Researcher: The target is a calcium-binding protein with this sequence: MNTTLKRAVGPAVAAGLLVTALATPAAAQTPGSTVFRLFGSAYLSARAGVANEVTATVDGGRLILTDTKGLAVGGGCIRLSPTSADCGSVTSTGRLSVGLGDGDDSFKGSTISLRTLVDAGLGKDNVATGSGGDTVGVSDGVGNDTVDCGAGSDLVFRDAGDTIVNCEQRY

The starting design is an 85-residue minibinder: DMNKYVKKIKAYFEKVVETGSIRYYNKLVKTLINLLKEKSINEEIKDFVILFMFVLVKRFIRGKVKGSKFLRRLKERLVEELKKV

A model of the two together, with the target as the first chain:
């Protein structure tokens, strides 16, 4: 991180490391997204132009992240299959943060209690979050997104034409 | 003193979302990294700074930062939380 002060590449290099080169893609397929941990939180960053189908579940107290379009597995997560990874103990995880990018994406996390942020990005997206205090952004897309924030005190940032359920604060 | 961070975050953010400038993006990220080093902010605020930085960086790399309402709303919320410190 101390190398981030170079003029053109400083903070961008730090961001690149967060997304990063230690991930190992499934054989013969470009991964749909990358998962990693940083500062006690878990992250999933979807590849641009892919219709990602992401899930987050808890199995045996472990946070399991999947993408049917394949995962690259970064630091802090352990690969379970070409499409799934163990991203650590939920009791040691402060937050899940998901960036879905520019595809028609889905995120299914209705069964987890972690505080979750989903930046759905552009495209027609389907997002379901669980019981934590969640934040969902669908407001920069081309309408027709569907969001179910689940239980808890949740925020959604939306556009006209989106279908929003169980989101307490709407912006 | 959180006022210096609030002022810098507001000013640099406006330049970033207005112009997509890598110069002001770098200044904004540096400000956020320095904020993370402050002993006066609790873990909840640290988590939110990291979250804001994650969204900012991902959108900047993709060229999707100019005019983003979502990113602006996140910035406003960060500023609100910092003013409580």

How does it sit on the target?

Modeller: Every structure and binding outcome here comes from computation, not from experiment. The binder's third helix lies across the target's strands, with Leu51 against target Leu117 and Phe54 over target Tyr43, Ser97, Val98 and Gly99. Its Arg59 forms salt bridges with target Asp119 and Asp140. From helix 4, binder Phe70 and Arg73 both meet target Phe157.

Researcher: If R77K were the only difference from the start, would binding remain the same?

Modeller: No, it is predicted to increase. In binder helix 4, Arg77 only grazes target Leu155, whereas the shorter lysine hydrogen-bonds to target Tyr171, which may account for the gain. This variant becomes the current lead.

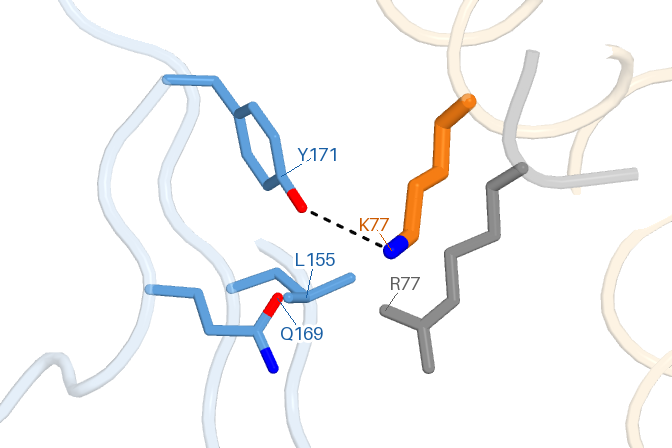
R77K beside target Leu155, Gln169 and Tyr171, with the old side chain gray, the new one orange and target residues blue. These views use one predicted model apiece and draw its polar contacts as dashes; the discussion ignores those that don't recur across predictions.

Researcher: Does K58L impair binding?

Modeller: No, predicted binding stays about the same, and the lead keeps lysine. Binder Lys58, in helix 3, hydrogen-bonds to target Ser45 and the backbone of Ala46. Leucine cannot do that, and in a shifted pose it just brushes target Ser45 and Gly99, so those bonds seem to add little overall.

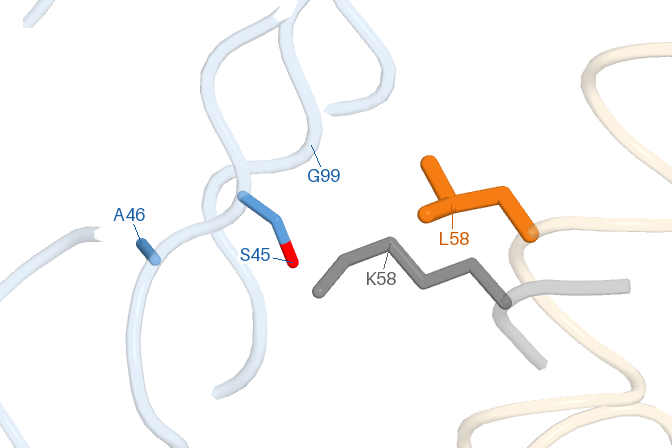
K58L with target Ser45, Ala46 and Gly99.

Researcher: Would the V57T variant bind less well than the current lead?

Modeller: No, it is modelled to bind better, so V57T joins R77K. Val57 in binder helix 3 has no lasting target contact, but the pose adjusts and threonine rests against Leu18 on a target helix. The two side chains are similar in size, so the benefit may come from repositioning rather than reach.

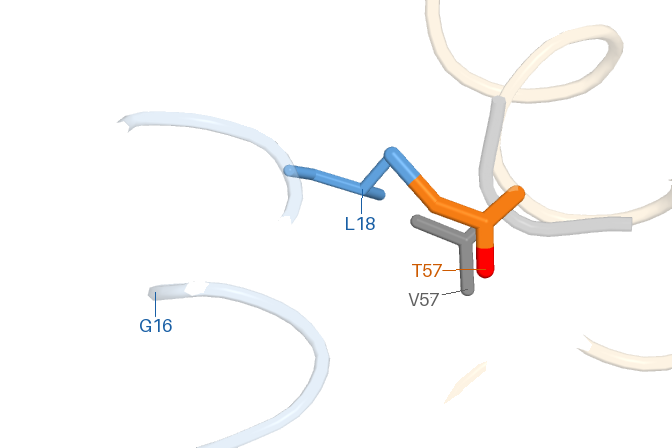
V57T with target Gly16 and Leu18.

Researcher: Is K77L expected to enhance or reduce affinity?

Modeller: It is expected to reduce it greatly. Binder Lys77 lies against target Phe157 and Tyr171 and hydrogen-bonds to the latter, while leucine holds neither. The binder also moves, losing hydrogen bonds from its Phe70 backbone to target Asp140 and from its Arg73 to the target Arg158 backbone. A long side chain with a polar tip seems to suit this spot, and lysine stays.

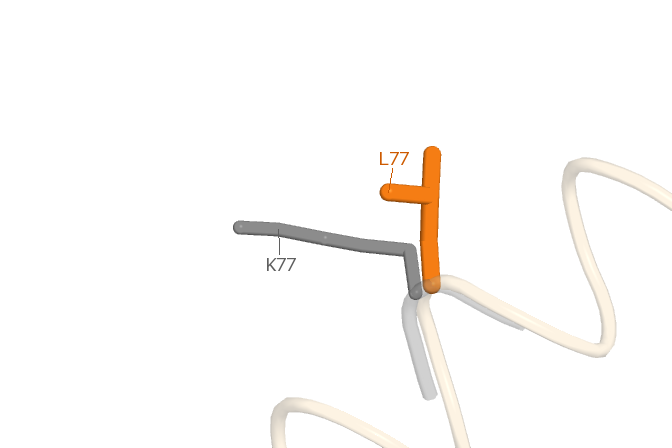
K77L, with the old binder laid onto the new pose.

Researcher: With F70G as the only change to the current lead, would binding stay the same?

Modeller: No, it is predicted to fall sharply. Binder Phe70 covers target Asp119, Gly137, Asp140 and Phe157, and glycine keeps only a faint touch on the last two. The pose changes, bringing new contacts near the start of helix 3 but separating binder Phe54 from target Val98 and binder Val55 from target Asp119. The ring probably helps seat both helices, and it is retained.

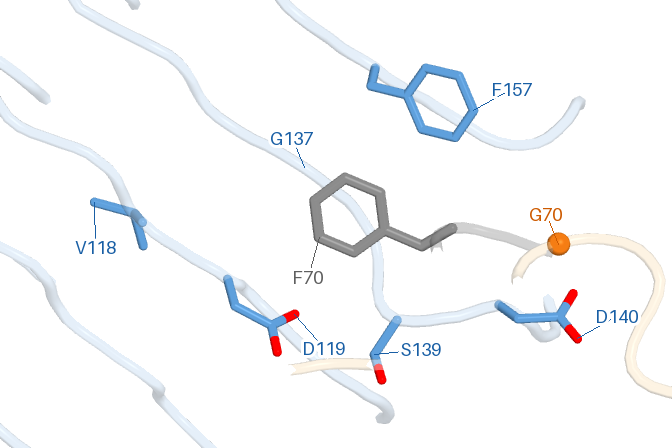
F70G with target Asp119, Gly137, Asp140 and Phe157.

Researcher: Does D47F impair binding?

Modeller: Yes, severely in the prediction, so it is not kept. Asp47 in binder helix 3 forms salt bridges with target Arg95 and Arg115. In a shifted pose, phenylalanine touches both arginines and target Thr135 but cannot balance their charge. Binder Glu44 picks up a bridge to target Arg115, apparently too little to compensate.

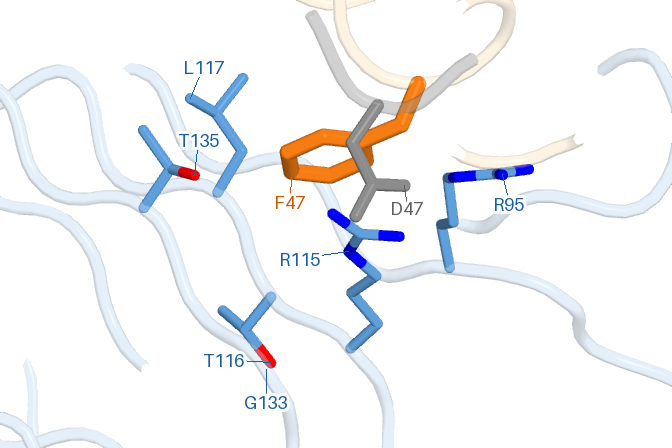
D47F with target Arg95, Arg115, Leu117 and Thr135.

Researcher: Would the E43N variant bind less well than the current lead?

Modeller: Yes, it is predicted to bind less well. Glu43, early in binder helix 3, pairs with target Arg95, while the shorter, neutral asparagine finds no stable partner. The lost salt bridge is the likely cost, and glutamate stays.

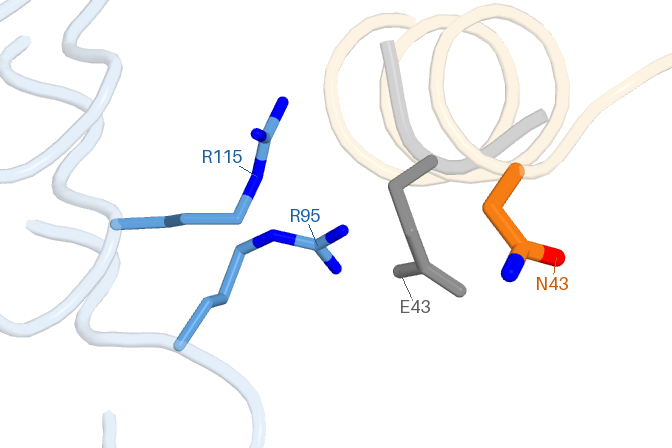
E43N with target Arg95 and Arg115.

Researcher: Is D47I expected to raise or lower affinity?

Modeller: It is expected to lower it a great deal, and the lead is unchanged. The binder shifts, and isoleucine lies against target Arg115 alone, without aspartate's salt bridges or its contacts with target Arg95 and Leu117. Hydrocarbon appears a poor substitute for negative charge here.

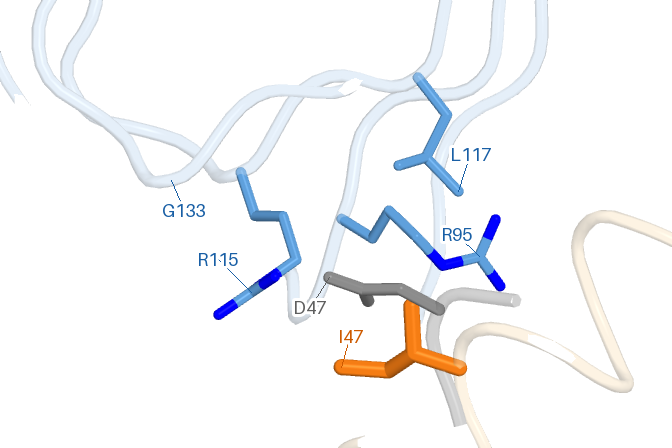
D47I with target Arg95, Arg115, Leu117 and Gly133.

Researcher: If L74F were the only difference, would binding remain the same?

Modeller: No, computed binding decreases. Leu74 in binder helix 4 sits against target Phe157, whereas phenylalanine meets target Leu117 instead. Binder Leu51 and Val55 gain contacts in the altered pose, yet the larger ring may push the helices out of a better fit. Leucine stays.

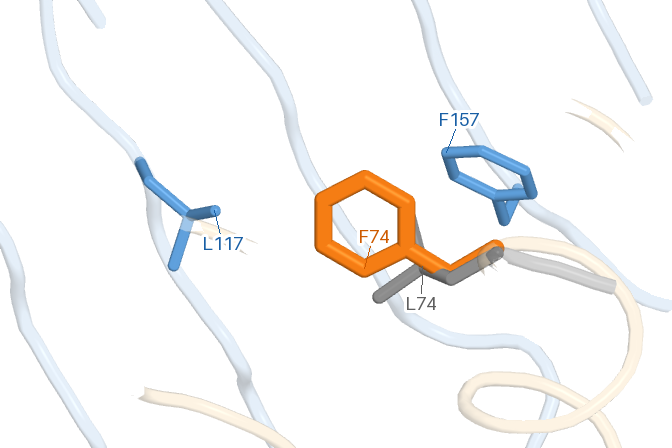
L74F with target Leu117 and Phe157.

Researcher: Does the V55Y mutation impair binding?

Modeller: Yes, predicted binding is far weaker, so valine stays. Val55 in binder helix 3 nestles against target Asp119. Tyrosine may be too large for that space, but the variant cannot be placed reliably on the target, so there are no new contacts to check that idea against.

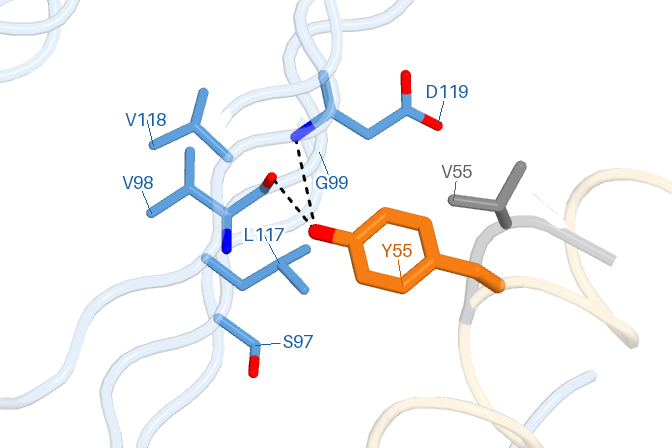
V55Y with target Ser97, Gly99, Leu117 and Asp119.

Researcher: Would the D47W variant bind less well than the current lead?

Modeller: Yes, it is modelled to bind less well and is set aside. Tryptophan leans on target Arg95, Arg115 and Thr116 as the pose shifts, and binder Glu44 again pairs with target Arg115. Losing aspartate's salt bridges probably hurts, though the contacts do not explain why the penalty is milder than with phenylalanine.

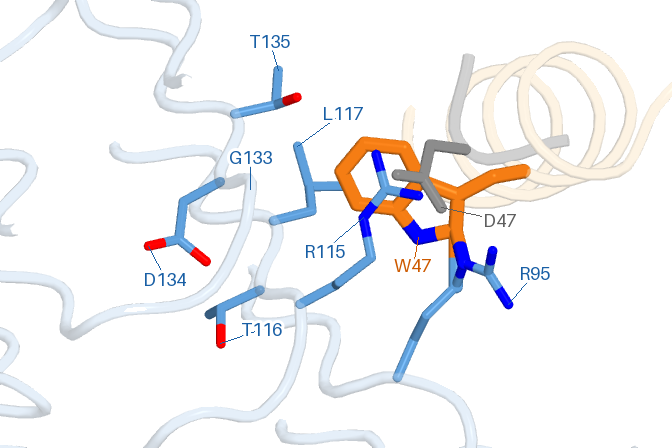
D47W with target Arg95, Arg115, Thr116 and Leu117.

Researcher: Is F48L expected to enhance or reduce affinity?

Modeller: It is expected to enhance it greatly, and it joins R77K+V57T in the current lead. Phe48 in binder helix 3 presses on target Leu155, while leucine only skims target Leu155 and Phe157. The gains lie elsewhere. In binder helix 2, Tyr25 meets target Val19 and Val29 meets target Ala15, and in helix 3, Glu44 bridges to target Arg115. Removing bulk may let the binder settle more fully, outweighing the loss of its Lys77 hydrogen bond to target Tyr171.

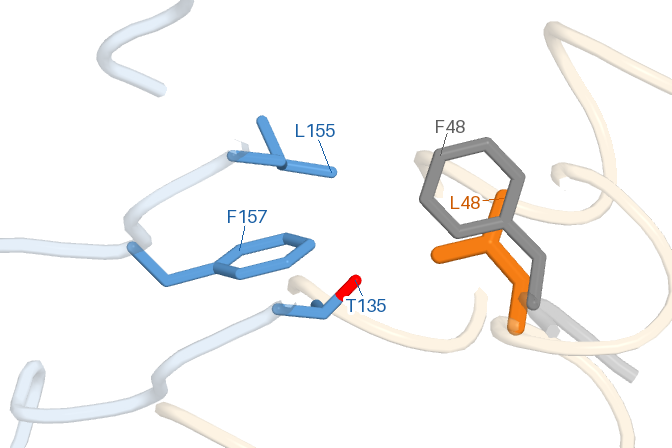
F48L with target Thr135, Leu155 and Phe157.

Researcher: If L74H alone were added to that lead, would binding stay the same?

Modeller: No, it is predicted to decrease, so leucine remains. Histidine still touches target Phe157, but binder Tyr25, Val29 and Lys30 lose hold of the target helix, while binder Lys58 and Arg62 gain polar contacts. Together with L74F, this suggests that leucine fits here better than a ring.

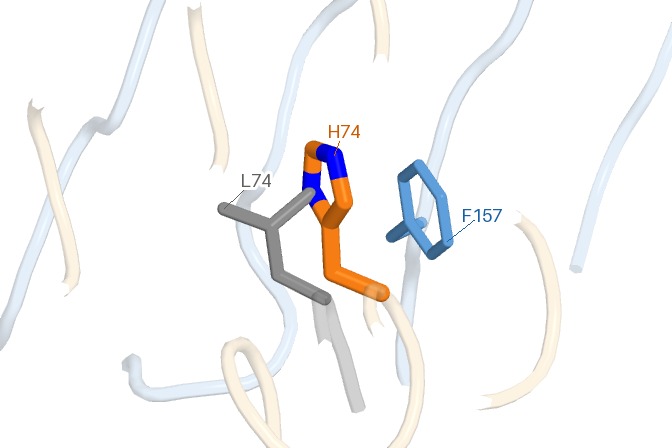
L74H with target Phe157.

Researcher: Does R62L impair binding?

Modeller: No, predicted binding is left about intact, and the lead stays as it is. Arg62 in binder helix 3 hardly reaches target Ala48, and leucine has no persistent contact, so there seems little to lose locally. The same helix 2 contacts disappear as with L74H, which cautions against treating them as decisive.

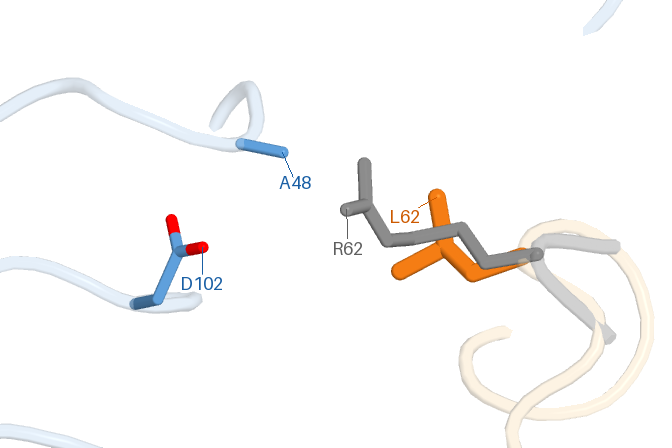
R62L with target Ala48 and Asp102.

Researcher: Would the R73K variant bind less well than the current lead?

Modeller: No, it is predicted to bind about as well, and it is not carried forward. Like binder Arg73, lysine lies along target Ser139, Phe157 and Tyr171 and hydrogen-bonds to the target Arg158 backbone. It gives up the hydrogen bond to target Tyr171 and the salt bridge to target Asp159, while binder Arg62 gains a bridge to target Asp102. Either the shared contacts suffice or the new bridge may offset the loss.

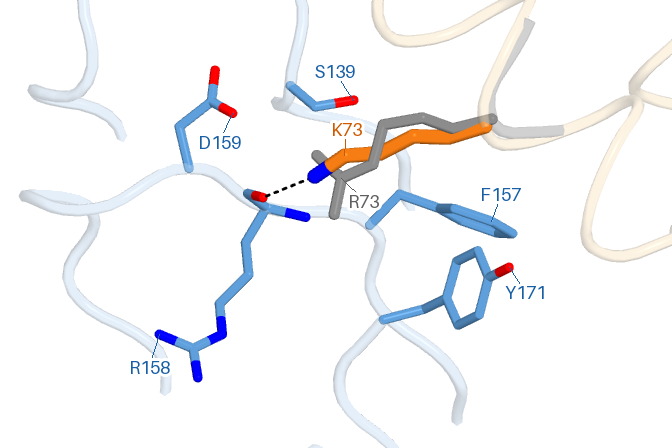
R73K with target Ser139, Phe157, Arg158, Asp159 and Tyr171.

Researcher: Is F54Q expected to raise or lower affinity?

Modeller: It is expected to lower it, so phenylalanine stays. Binder Phe54 spans target Leu22, Tyr43, Ser97, Val98 and Gly99. Glutamine keeps target Tyr43 and hydrogen-bonds to Ser97 but loses the rest, and helix 2 contacts go too. Despite some gains elsewhere, a polar side chain apparently cannot replace that broad nonpolar face.

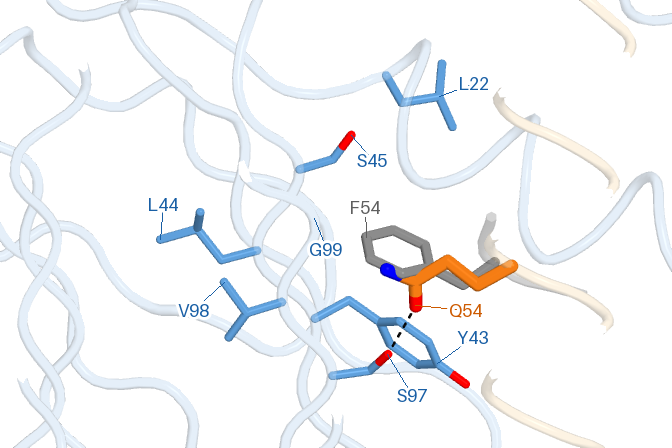
F54Q with target Leu22, Tyr43, Ser97, Val98 and Gly99.

Researcher: Which design comes out best overall?

Modeller: The one carrying F48L+V57T+R77K. It is predicted to bind far better than the start, and its interface is modelled with confidence. Its sequence is: DMNKYVKKIKAYFEKVVETGSIRYYNKLVKTLINLLKEKSINEEIKDLVILFMFVLTKRFIRGKVKGSKFLRRLKEKLVEELKKV

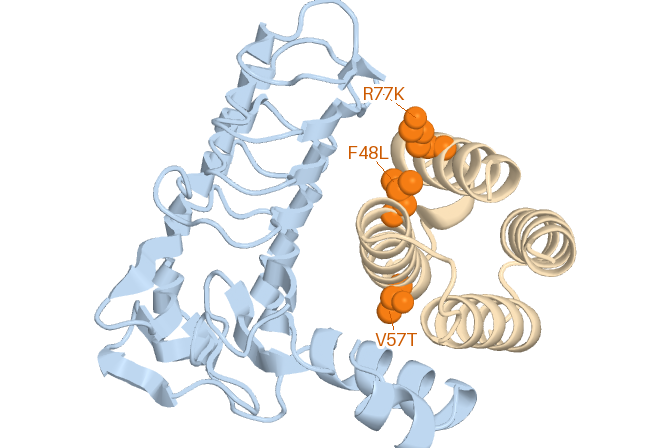
The whole final complex, with the target pale blue, the binder pale orange and the side chains changed by F48L+V57T+R77K as orange spheres.

Researcher: What does this target want from a binder?

Modeller: The predictions favor aromatic rings at binder positions 54 and 70, lying over the target's strands, and acidic side chains at 43 and especially 47, facing the patch formed by target Arg95 and Arg115. On the binder, they also favor threonine at 57 against the target helix, lysine at 77 beside target Phe157 and Tyr171, and modest bulk in Leu48, Val55 and Leu74. Binder position 73 accepts arginine or lysine, and 58 and 62 tolerate leucine.

They disfavor removing the binder's negative charge at 43 or 47, giving up the rings at 54 or 70, placing leucine at 77, and putting rings at 48, 55 or 74.